# Side-chain swaps in a minibinder against an ACT domain protein

The target is the acetolactate synthase small subunit-like ACT domain-containing protein from Desulfovibrionaceae.

Target sequence: MTTPIRENTASESPRAELELATRDALGALRHVAACLARRSHELLGLSCLPGPAGQGLLLVAVADDGRLERLLAELRALPEVCGARLTRAAGASLAEPVAA

Starting minibinder sequence: SELAFLETFRRMARDTARSHRRRGDRRPAYLSQLFLDPERGVLDGYLFRVTAGRVVERPVTIPLPPPN

This is the structural model for those sequences.
């Protein structure tokens, strides 16, 4: 599959995904929602997979508007988030999987 | 609880639909709340398809991949 010329598809920003490992999935979800609204990010998708003891995984897809590094840092700072990484559709992840 | 997650997703879906309307966005957003059901080997939950000013909510069941 050849890559189309980006200028011919400039009406859509690329998709980026943030993967959040959480100790409190519901709390994280609520804080993520508030964060996205405050920063006016274009939400393209959101998946929540709750686990045991309130833990869970959040997959957040947003349009890549060049402001995602600050978003990633803010999400990593949430009390419910124990790991976060960003994957761009056209490139490498900005962060390693869960810091260990 | 499942109801608390569902209520949160409904609120987020409505907020997203309003934001899409304000921005003039036409690209849909997909939100899903999923719960593991290991006895049935599936993820059960709800899918929200969100466009400008509109949310369509429906149940969804996704088979799990085999264990590693």
């Amino acid at each position: 599959m050849t890559t189309p010329i980006r200028e011919n598809t400039a009406s859509e920003s690329p998709r980026a995904e943030l993967e959040l490992a959480t100790r409190d999935a519901l709390g994280a979800l609520r804080h993520v929602a508030a964060c996205l609204a405050r920063r006016s990010h274009e939400l393209l998708g959101l998946s929540c997979l709750p686990g045991p003891a309130g833990q869970g995984l959040l997959l957040v897809a947003v349009a890549d508007d060049g402001r995602l590094e600050r978003l990633l840092a803010e999400l990593r700072a949430l009390p419910e988030v124990c790991g976060a990484r960003l994957t761009r559709a056209a490139g490498a992840s900005l962060a390693e999987p869960v810091a260990a | 609880s499942e109801l608390a997650f569902l209520e949160t997703f409904r609120r987020m879906a409505r907020d997203t639909a309003r934001s899409h309307r304000r921005r003039g966005d036409r690209r849909p957003a997909y939100l899903s709340q999923l719960f593991l059901d290991p006895e049935r080997g599936v993820l059960d939950g709800y899918l929200f398809r969100v466009t400008a000013g509109r949310v369509v909510e429906r149940p969804v069941t996704i088979p799990l991949p085999p264990p590693n």

All structures and effects on binding described here are computed, not measured.

## Step 1: Phe9Ala/Phe35Leu

The double swap Phe9Ala/Phe35Leu greatly underperforms the starting design in silico. Originally, Phe9 in the binder's first helix rests against target Leu29, Leu46 and Cys48, while Phe35 in its first strand meets target Pro50. The variant has no reliable predicted placement. Removing a ring from a hydrophobic patch is a plausible cause, but this step cannot separate the swaps. The starting design remains the current lead.

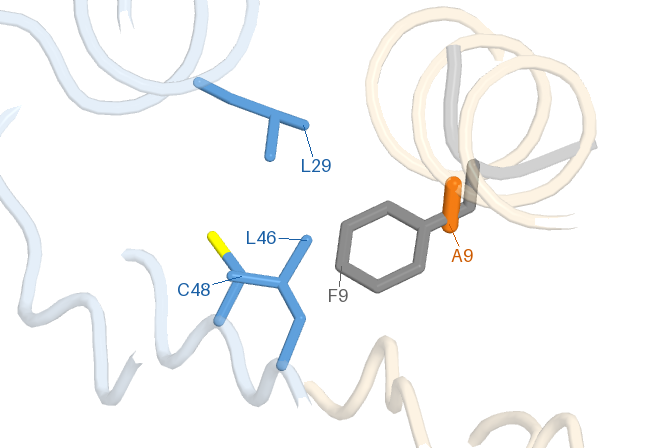
Phe9Ala overlaid on the earlier pose, with the old side chain gray, the new one orange, and target Leu29, Leu46 and Cys48 blue. Each close-up shows one of several predicted models, with close polar atoms joined by dashes; the text goes by what most predictions agree on, which may be fewer bonds.

## Step 2: Ala29Tyr

Ala29Tyr underperforms the current lead by a wide margin in silico. The methyl group of Ala29, in the binder's first strand, sits against target Leu44. With tyrosine there, the modelled complex is uncertain, which suggests that the site has little room for a large ring.

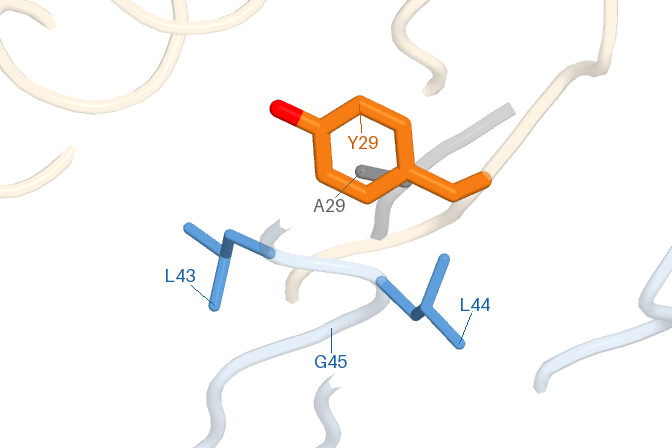
Ala29Tyr beside target Leu43, Leu44 and Gly45.

## Step 3: Thr8Trp/Ala29Tyr

In silico, Thr8Trp/Ala29Tyr heavily underperforms the current lead. Binder Thr8, in the first helix, originally touches target Leu29, and binder Ala29 touches target Leu44. The variant yields no dependable pose. Because Ala29Tyr alone causes a large drop, little can be concluded about the tryptophan.

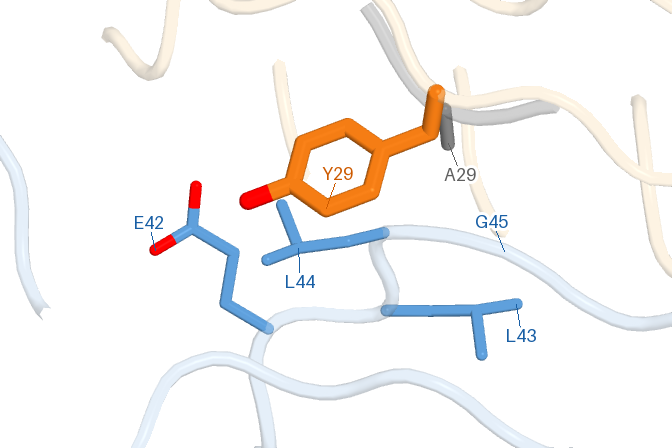
Ala29Tyr overlaid on the earlier pose, near target Glu42, Leu43, Leu44 and Gly45.

## Step 4: Phe9Glu

With Phe9Glu, the binder severely underperforms in silico and cannot be placed with confidence. The swap puts a carboxylate where the ring met target Leu29, Leu46 and Cys48. Burying a charge without a partner is costly, so this result, consistent with step 1, suggests that the patch needs a substantial nonpolar side chain.

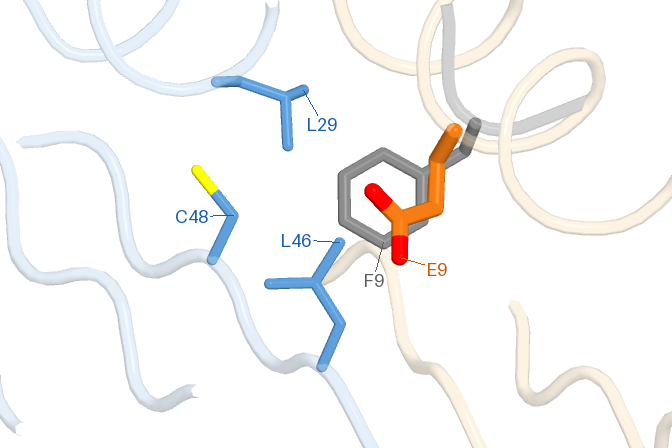
Phe9Glu overlaid on the earlier pose, with target Leu29, Leu46 and Cys48.

## Step 5: Thr8Met

Thr8Met performs on a par with the current lead in silico and is not kept. Methionine preserves threonine's contact with target Leu29 and also reaches target Arg30. An added contact, then, need not improve predicted binding.

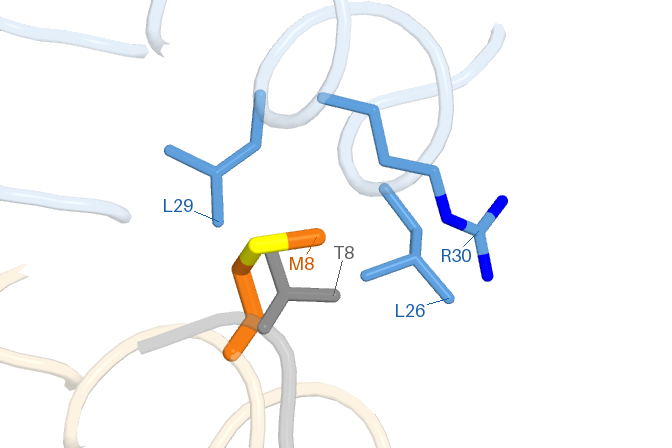
Thr8Met with target Leu26, Leu29 and Arg30.

## Step 6: Arg23Lys

The swap Arg23Lys leaves performance in silico essentially unchanged. From the binder's first helix, either side chain donates a hydrogen bond to the backbone of target Ser40, which may explain the tie. Nearby, binder Arg27 loses its salt bridge with target Glu12 and gains a hydrogen bond to the backbone of target Ser11. Arg23 stays.

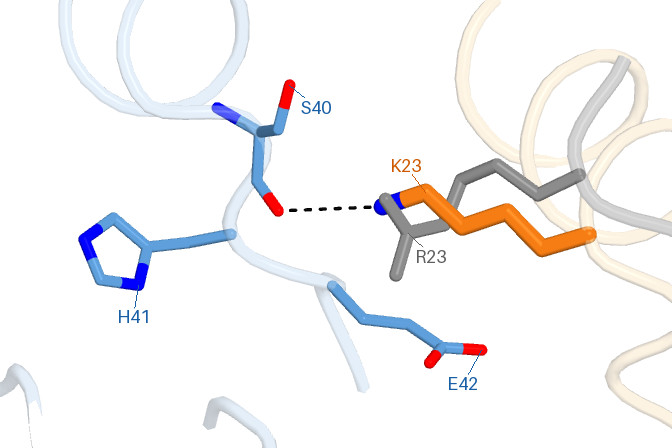
Arg23Lys near target Ser40, His41 and Glu42.

## Step 7: Leu34Gln/Phe35Ala

Leu34Gln/Phe35Ala roughly matches the current lead in silico and is set aside. Binder Leu34 pairs its backbone with target Cys48 and leans on target Leu49, whereas glutamine only grazes this stretch. Alanine gives up the contact of binder Phe35 with target Pro50. Meanwhile, binder Ala4 and Phe5 gain packing against target Leu26 and Leu29, respectively. Either those gains compensate or this end of the strand contributes little.

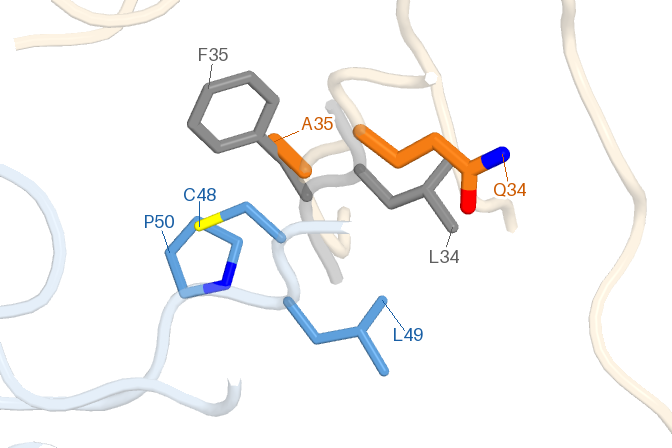
Leu34Gln/Phe35Ala alongside target Cys48, Leu49 and Pro50.

## Step 8: His20Leu

His20Leu underperforms the current lead in silico. His20, in the binder's first helix, only brushes target Leu43, yet the leucine variant has no trustworthy pose. So slight a contact does not explain the loss.

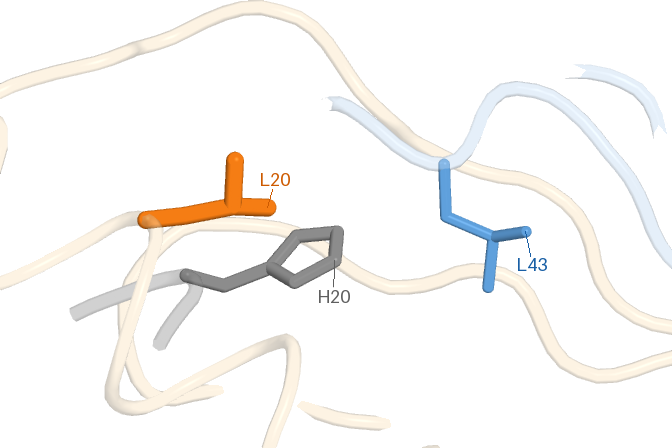
His20Leu next to target Leu43.

## Step 9: Asp25Ile

Asp25Ile outperforms the starting design in silico, and this variant becomes the current lead. Asp25, in a binder loop, lies against target Glu42, bringing negative charges together. Isoleucine keeps the packing without the charge, so relief of repulsion is the likely benefit.

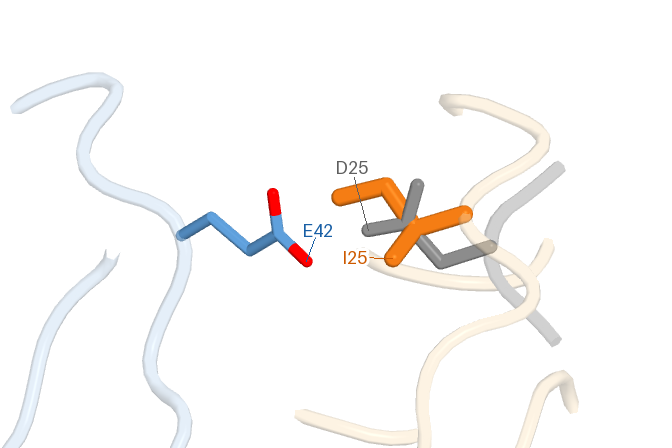
Asp25Ile beside target Glu42.

## Step 10: Met12Ile

Adding Met12Ile gives a design that far outperforms the current lead in silico, and the swap is carried forward with Asp25Ile. From the first helix, both side chains contact target Leu29, Ala33 and Leu46. Elsewhere, binder Leu34 and Leu43 lose their packing against target Leu49. These contacts do not account for the gain. Possibly the branched, less flexible isoleucine fits the same hydrophobic surface more snugly.

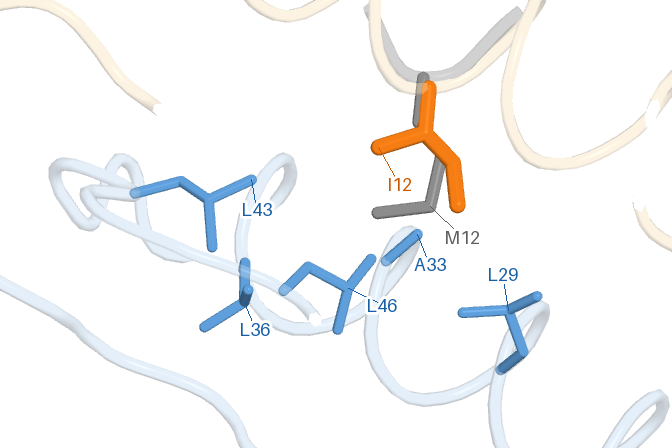
Met12Ile among target Leu29, Ala33, Leu36, Leu43 and Leu46.

## Step 11: Thr8Tyr/Arg27Asn

The pair Thr8Tyr/Arg27Asn sharply underperforms in silico. Tyrosine retains the contacts that binder Thr8 now makes with target Leu26 and Leu29, and adds target Arg30. In the binder loop, Arg27 forms salt bridges with target Glu12 and Glu42, packs against target Glu12 and Leu44, and hydrogen-bonds to the backbone of target Ser13. The short, neutral asparagine manages only a hydrogen bond to target Glu42. Losing this network is the likelier cause, although neither swap is tested alone.

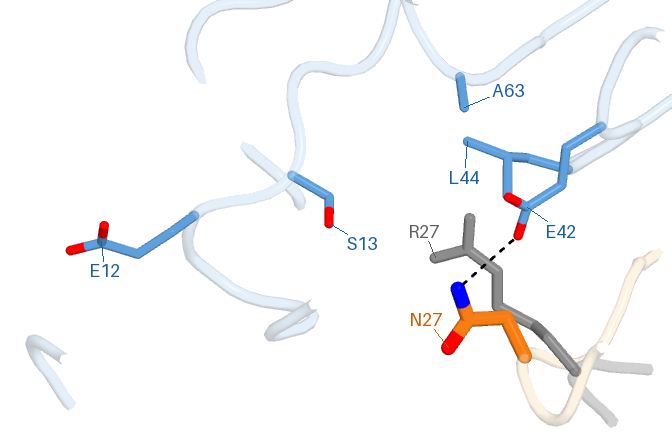
Arg27Asn with target Glu12, Ser13, Glu42, Leu44 and Ala63.

## Step 12: Leu34Ile

In silico, Leu34Ile is about level with the current lead and is not adopted. Isoleucine keeps the backbone hydrogen bond to target Cys48 and adds packing against target Leu49, while binder Gln33 gains contact with target Pro50. As in step 5, extra packing brings no clear predicted benefit.

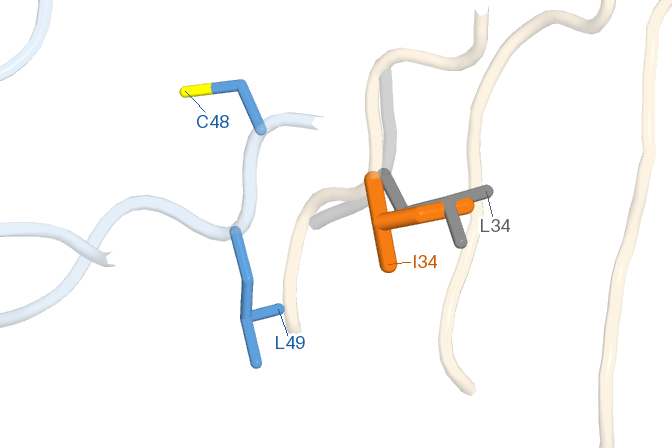
Leu34Ile near target Cys48 and Leu49.

## Step 13: Leu34Val

Leu34Val makes no appreciable difference in silico, so leucine stays. The smaller valine holds the same backbone hydrogen bond to target Cys48. Strands pair through main-chain atoms, which probably leaves this side chain free to vary.

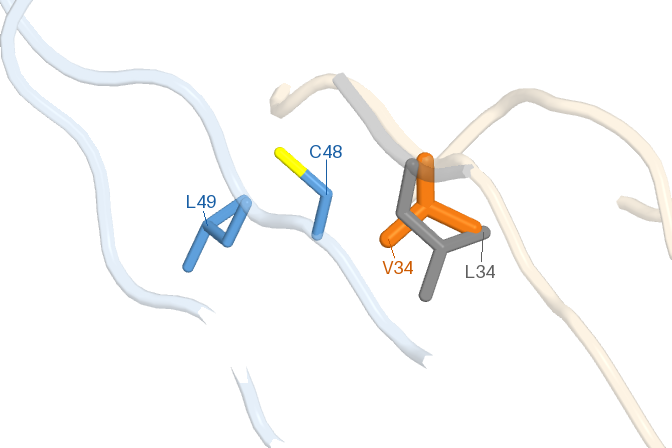
Leu34Val near target Cys48 and Leu49.

## Step 14: Arg23Asn/Ala29Tyr

Combining Arg23Asn/Ala29Tyr produces a variant that greatly underperforms in silico. In the current lead, Arg23 hydrogen-bonds to the backbone of target Ser40 and His41, whereas asparagine hardly reaches Ser40. Tyrosine contacts target Leu43 as well as alanine's partner, Leu44.

The helix contacts change too. Binder Ser19 and His20 engage target Ala37 and Leu43, respectively, but binder Thr8 leaves target Leu26, and binder Phe9 leaves target Leu46 and Cys48. The bulky tyrosine may shift the binder off its hydrophobic patch, in keeping with step 2, though the asparagine's share is unknown.

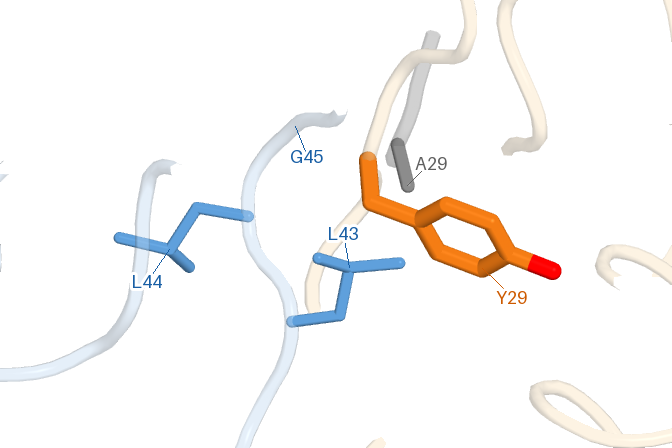
Ala29Tyr with target Leu43, Leu44 and Gly45.

## Step 15: Tyr30Leu/Gln33Leu

Tyr30Leu/Gln33Leu outperforms the current lead in silico, and both swaps are carried forward. They lie in the binder's first strand. Leu30 keeps the backbone hydrogen bonds that tyrosine made with target Leu44 and Leu46. Where binder Gln33 only skimmed target Cys48, leucine settles against Cys48 and Pro50. Binder Ser32 also trades its hydrogen bond to target Ser47 for packing, and binder Arg11 comes near the like-charged target Arg30. Better nonpolar contact at binder position 33 is a reasonable explanation, but neither swap can be credited alone.

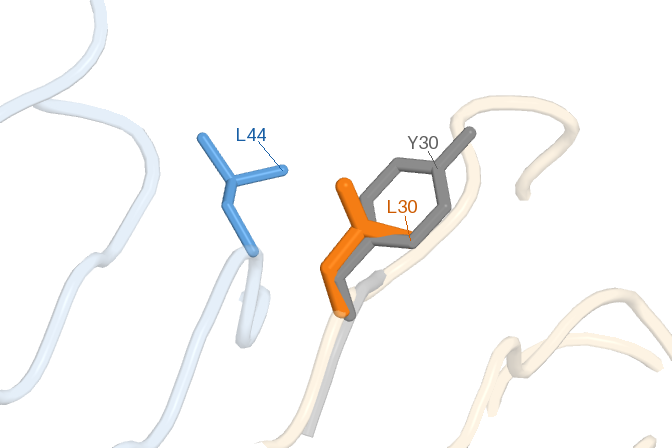
Tyr30Leu beside target Leu44.

## Step 16: Leu34Tyr

With Leu34Tyr, the design performs much like the current lead in silico, and the swap is dropped. The backbone hydrogen bond to target Cys48 persists and the ring adds no packing, further evidence that this position is tolerant.

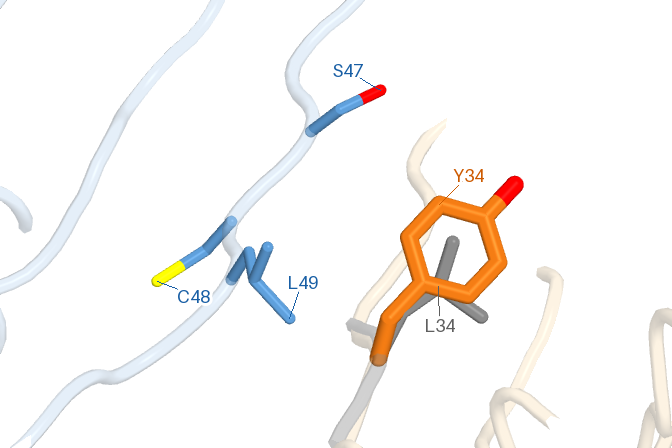
Leu34Tyr alongside target Ser47, Cys48 and Leu49.

## Step 17: Ala29Arg

Ala29Arg underperforms by a large margin in silico. Arginine maintains contact with target Leu44 and even forms a salt bridge with target Glu42. Binder Ala4 and Leu31 gain packing, and binder Arg11 is no longer close to target Arg30. However, binder Thr8 loses target Leu26, and binder Arg23 loses its hydrogen bond to the backbone of target His41. As with tyrosine, a large side chain here seems to disturb the overall fit by more than its new contacts repay.

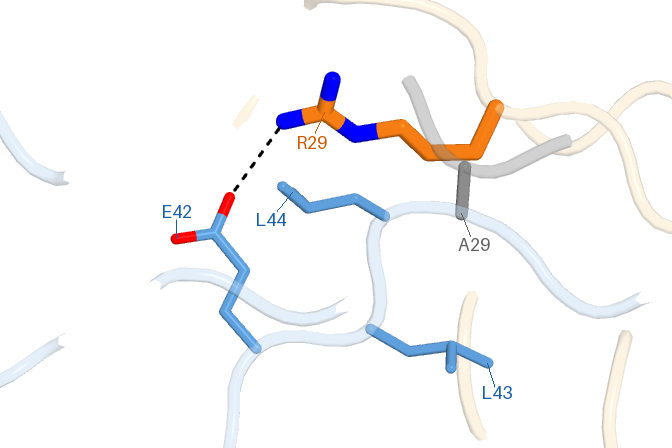
Ala29Arg near target Glu42, Leu43 and Leu44.

## Step 18: Leu36Phe

Leu36Phe roughly ties with the current lead in silico and is not retained. At this position in the binder's first strand, both leucine and phenylalanine make only glancing contact with target Leu49, so the site is probably too peripheral to matter much.

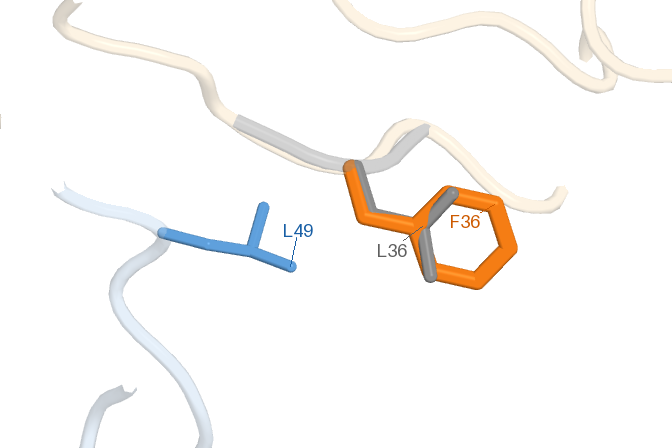
Leu36Phe next to target Leu49.

## The final design: Met12Ile/Asp25Ile/Tyr30Leu/Gln33Leu

The best design of the series combines the swaps from steps 9, 10 and 15. It far outperforms the starting design in silico, and its interface is predicted with confidence.

Final minibinder sequence: SELAFLETFRRIARDTARSHRRRGIRRPALLSLLFLDPERGVLDGYLFRVTAGRVVERPVTIPLPPPN

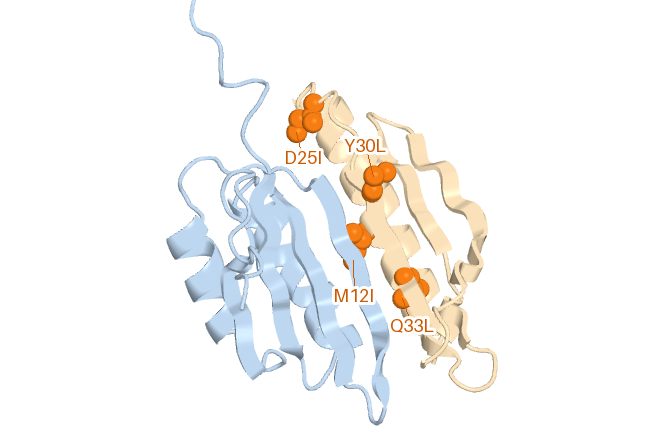
The whole final complex, with the target pale blue, the binder pale orange, and the Met12Ile/Asp25Ile/Tyr30Leu/Gln33Leu side chains as orange spheres.

## What this target wants from a binder

The predictions favor a helix that covers the hydrophobic surface around target Leu26, Leu29, Ala33, Leu46 and Cys48. Binder Phe5, Phe9 and Ile12 supply most of this cover, with isoleucine strongly preferred to methionine at position 12. Alongside the helix, binder positions 30, 32 and 34 pair through their backbone with target Leu44, Leu46 and Cys48. This binder strand does best with a small alanine at position 29 and with leucines at 30 and 33, tested only together.

Near target Glu42, the predictions favor nonpolar isoleucine over acidic aspartate at binder position 25, and probably a long arginine at 27. Either arginine or lysine at binder position 23 can reach the target backbone.

The binder changes to avoid, according to the predictions, are a negative charge or probably a very small side chain at position 9, bulk at 29, and leucine in place of His20. The swaps tried at positions 34 and 36, like methionine at 8, leave predicted binding about the same.